Designing a nanobody against a colicin D domain-containing protein from Mycobacterium persicum

Target, possibly one domain of the protein: MERKYYHAKDFGVTDSRGRAGFDAFDRAVKQVVNDPATMHIQGTYRGQPAIIDYNPKSGLCVIQTPDGRFISGWRLNYEQAAYVLNEGKLGGD

Starting nanobody: EVQLVESGGGLVQAGESLRLSCAASGSIASAKLVGWYRQPPGKQREGVAAIARRNVEIYAESVKGRFAISKANAKNTVYLQMNSLRPEDTAVYYCKVDRGNVTYWGQGTQVTVSS

Computed backbone of the complex, before any changes:
Amino acid sequence: MERKYYHAKDFGVTDSRGRAGFDAFDRAVKQVVNDPATMHIQGTYRGQPAIIDYNPKSGLCVIQTPDGRFISGWRLNYEQAAYVLNEGKLGGD
Amino acid sequence: EVQLVESGGGLVQAGESLRLSCAASGSIASAKLVGWYRQPPGKQREGVAAIARRNVEIYAESVKGRFAISKANAKNTVYLQMNSLRPEDTAVYYCKVDRGNVTYWGQGTQVTVSS
């Protein structure tokens, strides 16, 4: 969570960087992953196997390793959402 | 070989509505994505709305709540309902059909929104 905290505002977390903020970000990420509307796509992130959790209502995305560990997350733009939905792929840093 | 023909563009006043149509010469039922892009004056082409796999709809943030995409597979036609139009919606609107290995674009239809 700490390394990716610059994405926290996309999830509605506005707390200053710190334990309270990291805990809020972790809860918001889990809320997206557990939302019944969220799609769980077996795909790739930056060419590596990943689970891409995409909520089509909010546009929020969470990326996990195949064994369920958090990698990153943010609100996808139009092109990223299209790529995830059609190809199961994300990333290209 | 799919040809796409857009229609329904025109000149309207802010707050009015337009409905764009895109008639395809071939099936769109198997397309991975069908949708609309626009090119505002002096700017790059940008995505507006699309229907992706599992019929999931995607919208640019600037048009959410105002525009609605739909398709009629039996008619090979994609539609864009544009409500509450603003001057910043002025652009050439292009239809797109993406079959994965090939992308088809229409010629575009001009939409001009005056204040």

The site centers on a helical stretch of the target carrying Y78, E79, A81, A82, L85, N86 and E87. Around it lie strand residues M39, Y54, G59 and R75, and loop residues P56, K57, S58, L76 and N77.

Every structure and binding outcome here is computed, not measured. Numbering is sequential along each chain, with no antibody scheme. Each trial edits the best design so far, beginning with the starting nanobody.

1. The edit is A to F at position 52, in CDR2. The starting binder has no reliable pose, so the alanine has no contacts to assign. The edit is predicted to be favorable for binding and is kept. F52 rests against target A82, L85 and N86, probably covering helix surface that a methyl group cannot reach.

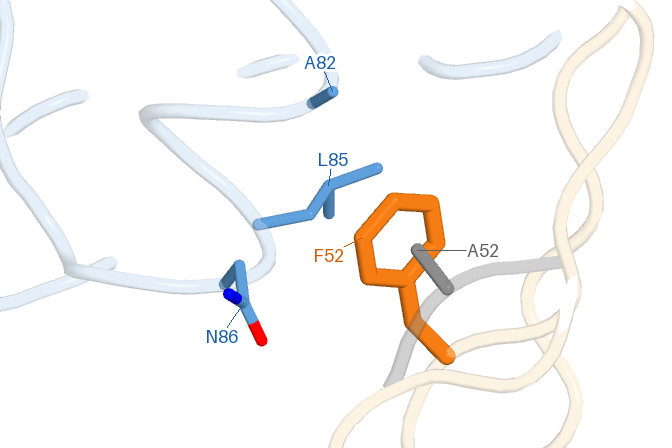
A to F at position 52, with the old side chain gray, the new one orange, and target A82, L85 and N86 blue. In every panel, a dashed line is a polar contact in that particular model; some don't hold up in repeat predictions, and the text doesn't count them.

2. Next come V to L at position 56 and I to F at position 58, both in CDR2. V56 touches target M39, P56 and L85, and I58 touches target Y78, A81 and A82. The predicted binding verdict: greatly worsened. No dependable pose remains. Added bulk at one or both positions may spoil the fit.

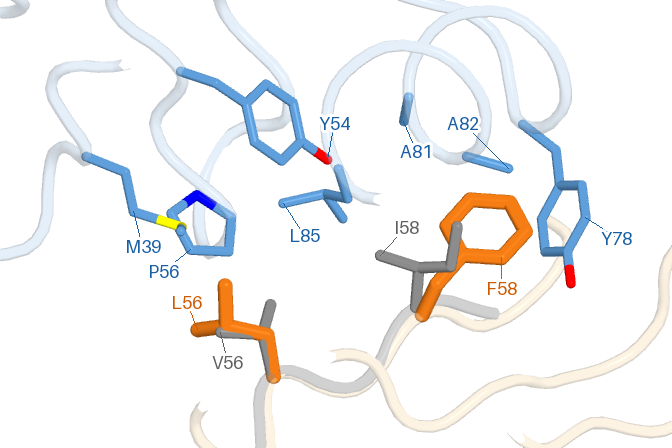
V to L at position 56 and I to F at position 58, overlaid on the earlier pose, with target M39, P56, Y78 and L85.

3. This trial makes L to E at position 33 (CDR1) and R to G at position 54 (CDR2). L33 grazes target N86, while R54 has no lasting contact. The pair is expected to make the nanobody bind better, and both edits carry forward. E33 hydrogen-bonds to target N86, while binder D98 loses its own bond to that residue and its closeness to the like-charged target E87. Either the new bond or reduced repulsion could help.

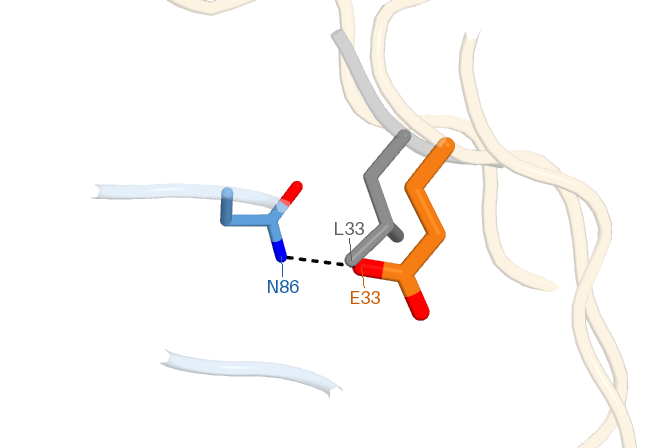
L to E at position 33, beside target N86.

4. The edits are A to F at position 50 and Y to I at position 59, two CDR2 residues that brush target Y78. They presumably leave the binder far inferior to the best design so far in modelled binding. It no longer docks convincingly, perhaps because a ring at position 50 crowds target Y78, though losing Y59 may also matter.

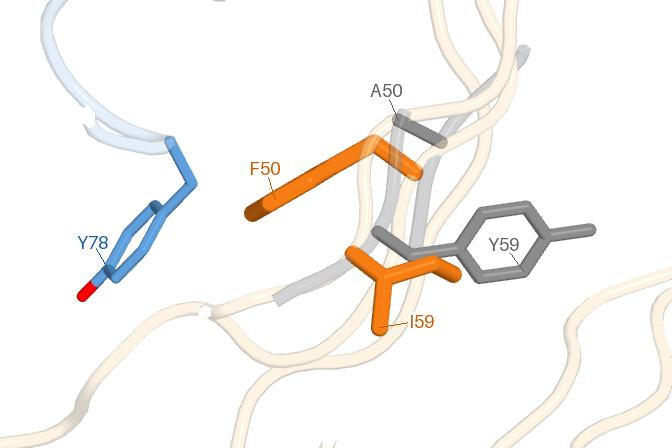
A to F at position 50 and Y to I at position 59, with target Y78.

5. Here V to D at position 56 joins Y to H at position 59. V56 sits against target M39, P56 and L85, and Y59 skims target Y78. The combination is predicted to be strongly unfavorable for binding. H59 keeps its light touch, but D56 retains only target M39. A carboxylate likely suits this greasy patch poorly, since burying a charge means stripping away its water.

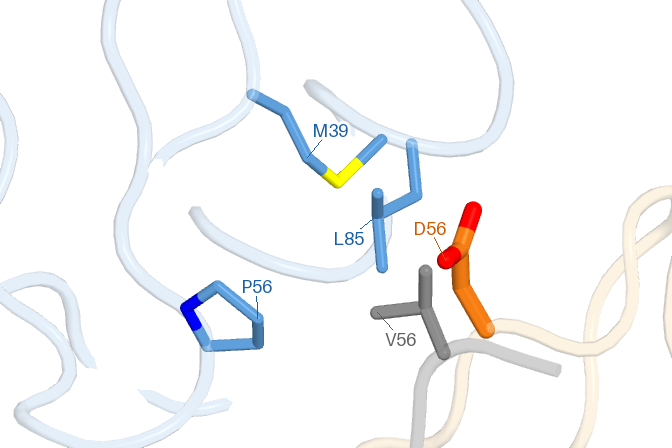
V to D at position 56, with target M39, P56 and L85.

6. The edits are E to D at position 33, which hydrogen-bonds to target N86, and Y to R at position 59, at the edge of target Y78. Computed binding verdict: worsened. Both contacts survive, but binder K32 loses its hydrogen bond to the target N86 backbone. The shorter acid may shift CDR1, although the arginine could contribute too.

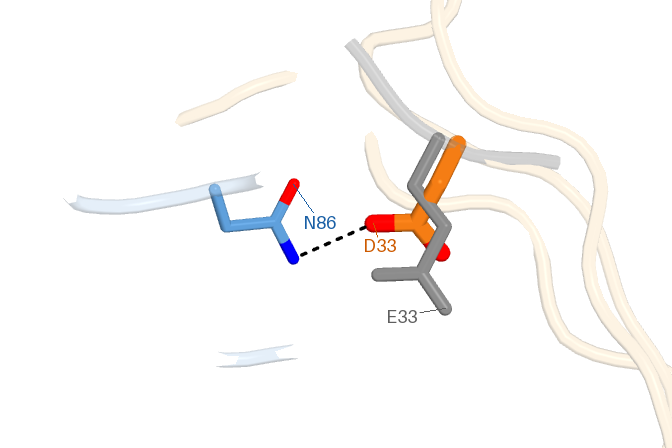
E to D at position 33, next to target N86.

7. Now take S to N at position 30 (CDR1) and N to G at position 101 (CDR3), neither in steady contact with the target. The nanobody is expected to bind about the same, and the edits are not kept. The new residues also stay clear of the target, which probably explains it.

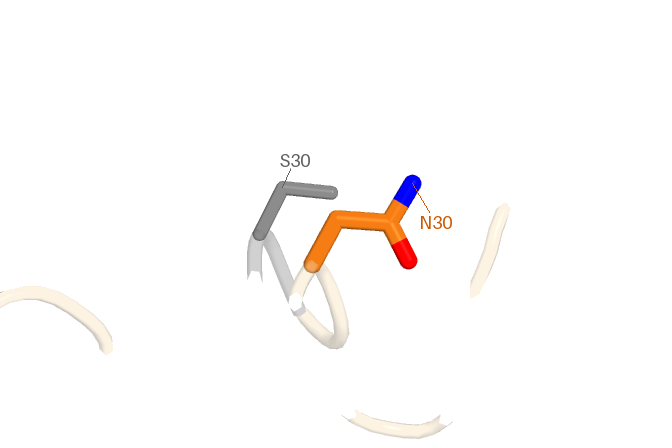
S to N at position 30, with no target residue near enough to draw.

8. This trial pairs F to A at position 52 with Y to V at position 59. F52 covers target A82, L85 and N86, while Y59 just reaches target Y78. In predicted binding, the variant is far inferior to the best design so far. A52 touches only target L85, and binder K32 loses its backbone bond to target N86. Binder R53 picks up target N86 and binder I58 reaches target L85, apparently without making up for the ring.

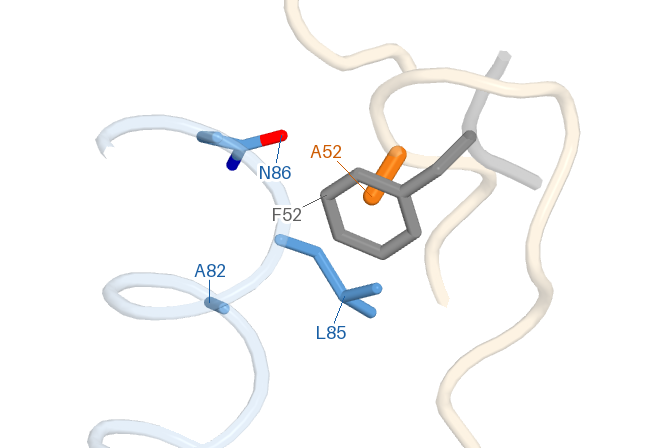
F to A at position 52, with target A82, L85 and N86.

9. E to D at position 33 comes with I to G at position 58. E33 bonds to target N86, and I58 lies on target Y78, A81 and A82. The edits are computed to be very unfavorable for binding, and the pose becomes uncertain. Glycine removes a packing side chain and loosens the backbone, plausibly adding to any cost of the shorter acid.

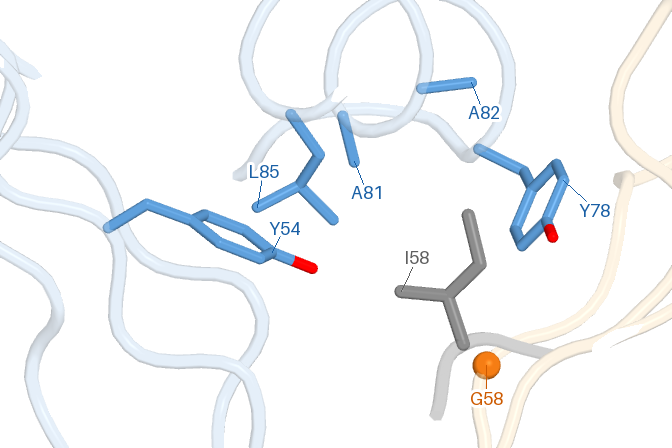
I to G at position 58, with target Y54, Y78, A81, A82 and L85.

10. The edits are F to W at position 52, over target A82, L85 and N86, and I to M at position 58, over target Y78, A81 and A82. Modelled binding verdict: much worsened. Both keep their partners, and binder K32 gains a hydrogen bond to target N86. However, K32 loses its salt bridge with target E87, E33 its bond to target N86, and V56 its contact with target L85. The new shapes may push these binder neighbors out of place.

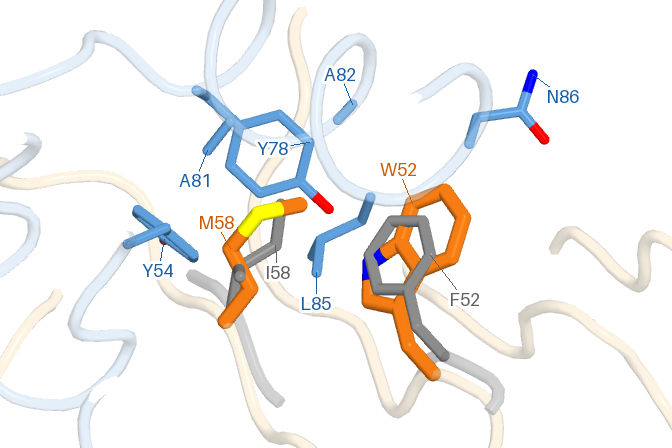
F to W at position 52 and I to M at position 58, with target Y78, A82, L85 and N86.

11. The single edit is E to S at position 57, a CDR2 residue in glancing contact with target P56. It is predicted to make the nanobody bind no differently and is not adopted. Serine touches target P56 just as lightly, suggesting the charge contributes little.

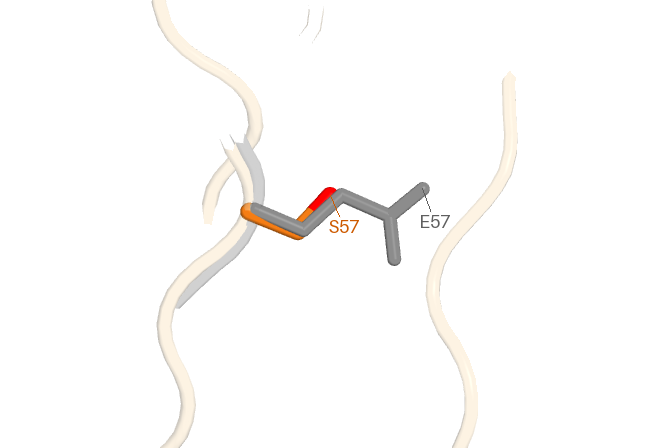
E to S at position 57, with no target residue close enough to show.

12. E to L at position 57 accompanies I to K at position 58. E57 brushes target P56, and I58 meets target Y78, A81 and A82. Expected binding falls far below that of the best design so far. No trustworthy pose emerges, and the likelier cause is lysine's charge against a largely nonpolar helix face.

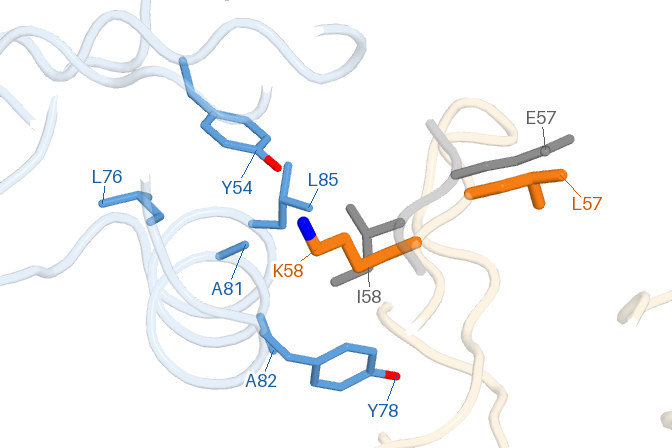
E to L at position 57 and I to K at position 58, with target Y78, A81, A82 and L85.

13. Next are F to L at position 52, which contacts target A82, L85 and N86, and Y to I at position 59, which grazes target Y78. Together they are predicted to be highly unfavorable for binding. The binder finds no settled placement. Leucine may lack the broad face this patch needs, but the edit at 59 clouds that reading.

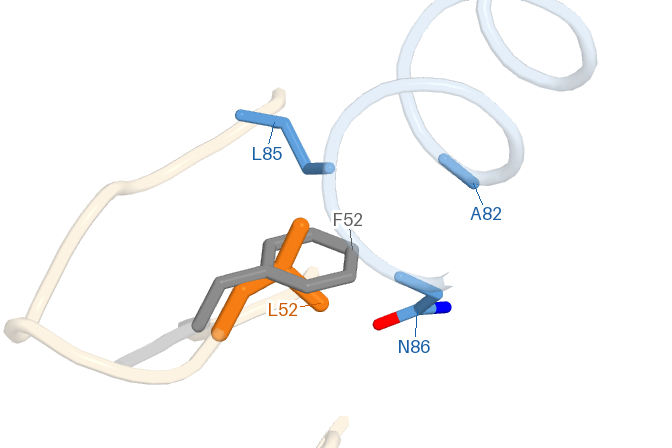
F to L at position 52, facing target A82, L85 and N86.

14. This trial makes R to K at position 53 (CDR2) and N to G at position 101, neither of which holds a target contact. Predicted binding verdict: steady, so neither is kept. The replacements form no stable contacts either, so the interface probably changes little.

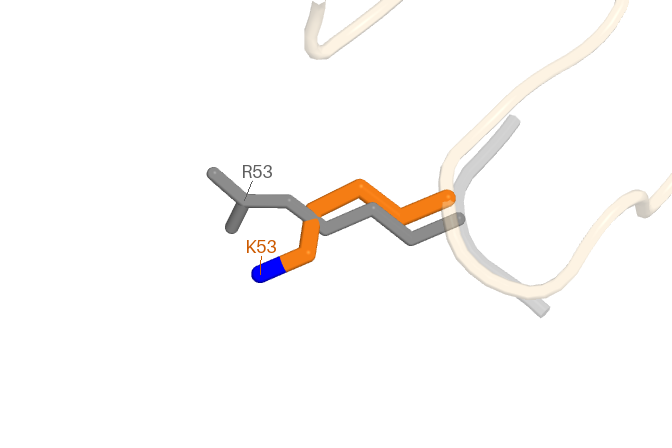
R to K at position 53, with no target residue within drawing range.

15. K to L at position 32 (CDR1) comes with F to L at position 52. K32 leans on target N86, bonds to its backbone and forms a salt bridge with target E87, while F52 covers target A82, L85 and N86. The nanobody is expected to bind far worse. Its pose is unresolved, which could reflect the missing ring, the lost polar contacts or both.

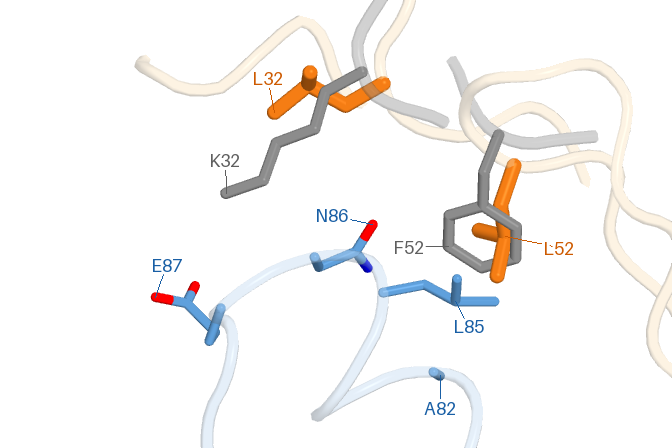
K to L at position 32 and F to L at position 52, with target A82, L85, N86 and E87.

16. The edits are K to T at position 32, which engages target N86 and E87, and E to I at position 57, which skims target P56. Modelled binding is on par with the best design so far, which stays unchanged. T32 only grazes target N86, and I57 has no steady contact. The lysine's contacts thus look dispensable, pointing to position 52 as the likelier problem in trial 15.

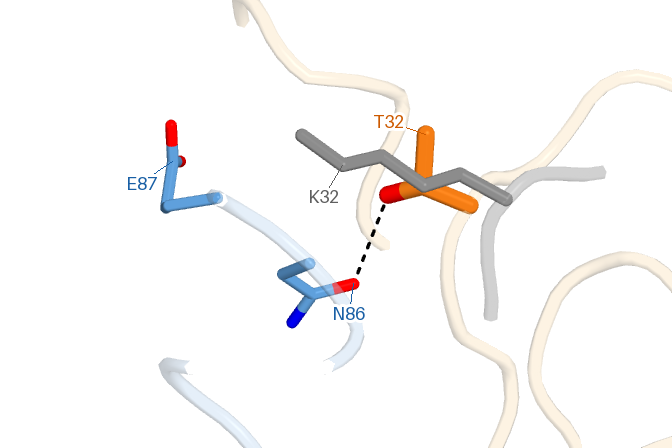
K to T at position 32, with target N86 and E87.

17. Here E to Q at position 33, the partner of target N86, joins I to Q at position 58, on target Y78, A81 and A82. The pair is computed to be unfavorable for binding. Q33 keeps its bond, while Q58 bonds to the target Y78 backbone but leaves target A81. Binder Y37 and K64 gain hydrogen bonds, yet K32 loses target N86 and V56 loses target P56. Extra polar contacts seemingly do not repay the lost packing.

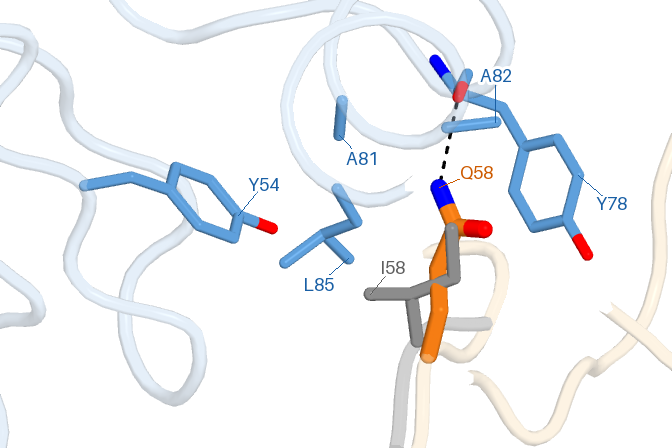
I to Q at position 58, with target Y54, Y78, A81, A82 and L85.

18. This trial combines I to F at position 58 with D to I at position 98 (CDR3). I58 touches target Y78, A81 and A82, and D98 just reaches target N86. The edits are predicted to make the nanobody bind better, and both are kept. F58 lies against target N77, Y78 and A81, while I98 has no steady contact. Binder E33 now bonds to and rests on target Y78, and Y37 bonds to target E79, though K32 loses its backbone bond. Closer engagement of target Y78 may explain the gain, but neither edit is isolated. F58 also appeared in trial 2, so L56 or the different background probably mattered there.

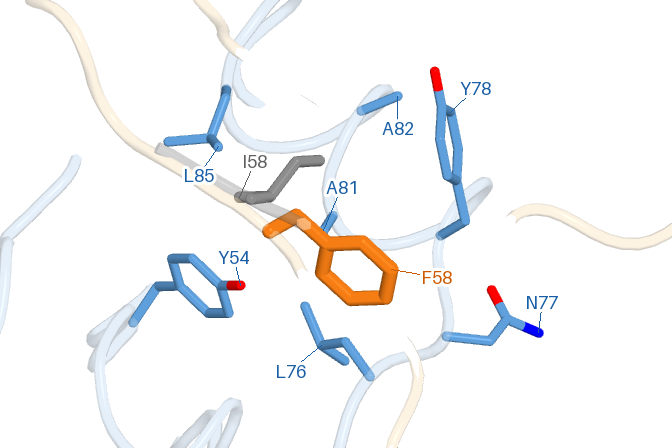
I to F at position 58, with target N77, Y78, A81 and their neighbors.

19. The edits are E to L at position 33, which bonds to target Y78 and N86, and F to V at position 52, on target A82, L85 and N86. In computed binding, the variant is far inferior to the best design so far. It has no credible pose, presumably because the hydrogen-bonding group and the ring disappear together.

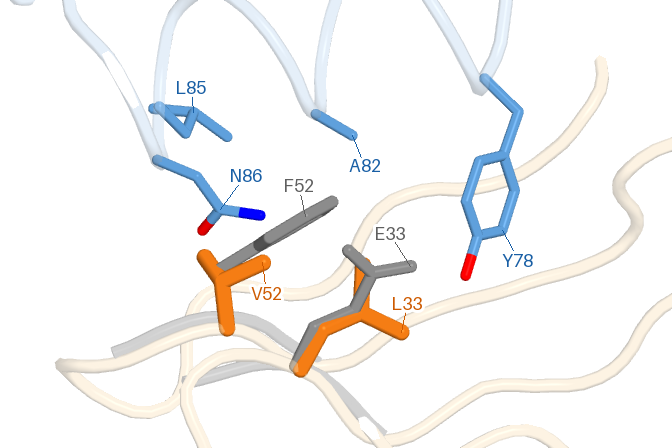
E to L at position 33 and F to V at position 52, overlaid on the earlier pose, with target Y78, A82, L85 and N86.

The best design overall comes from trial 18 and carries E33, F52, G54, F58 and I98. It is predicted to bind far better than the start, with moderate confidence in its interface.

Final nanobody: EVQLVESGGGLVQAGESLRLSCAASGSIASAKEVGWYRQPPGKQREGVAAIFRGNVEFYAESVKGRFAISKANAKNTVYLQMNSLRPEDTAVYYCKVIRGNVTYWGQGTQVTVSS

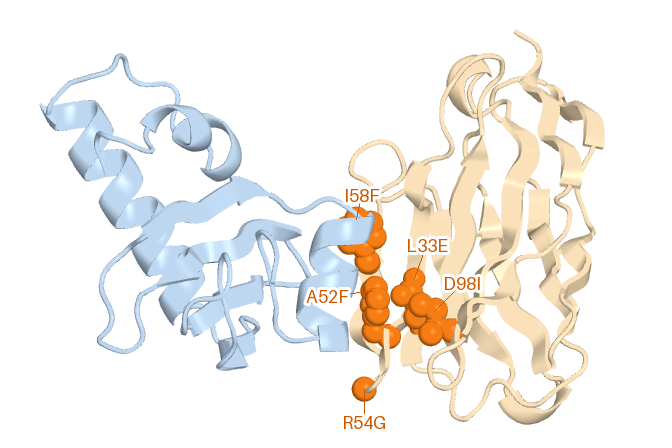
The final complex, with the target pale blue, the binder pale orange and side chains that differ from the start as orange spheres.

For this target, the predictions favor a nonpolar CDR2 core: phenylalanine at 52 over target A82, L85 and N86, valine at 56 against target M39, P56 and L85, and phenylalanine or isoleucine at 58 beside target Y78 and A81. Only F52 shows its benefit as a lone edit.

Around that core they favor polar partners, especially glutamate at 33 for target Y78 and N86. In the binder's framework, Y37 bonds to target E79, E61 forms a salt bridge with target R75, and K64 bonds to the target S58 backbone, though none is tested by an edit. Binder positions 30, 53, 57 and 101 appear tolerant, and 32 accepts threonine.

The predictions argue against smaller residues or tryptophan at 52, aspartate or leucine at 56, glycine, methionine or polar residues at 58, aspartate at 33, a ring at 50, and replacing Y59. Each warning comes from paired edits, so the blame for any one residue remains an inference.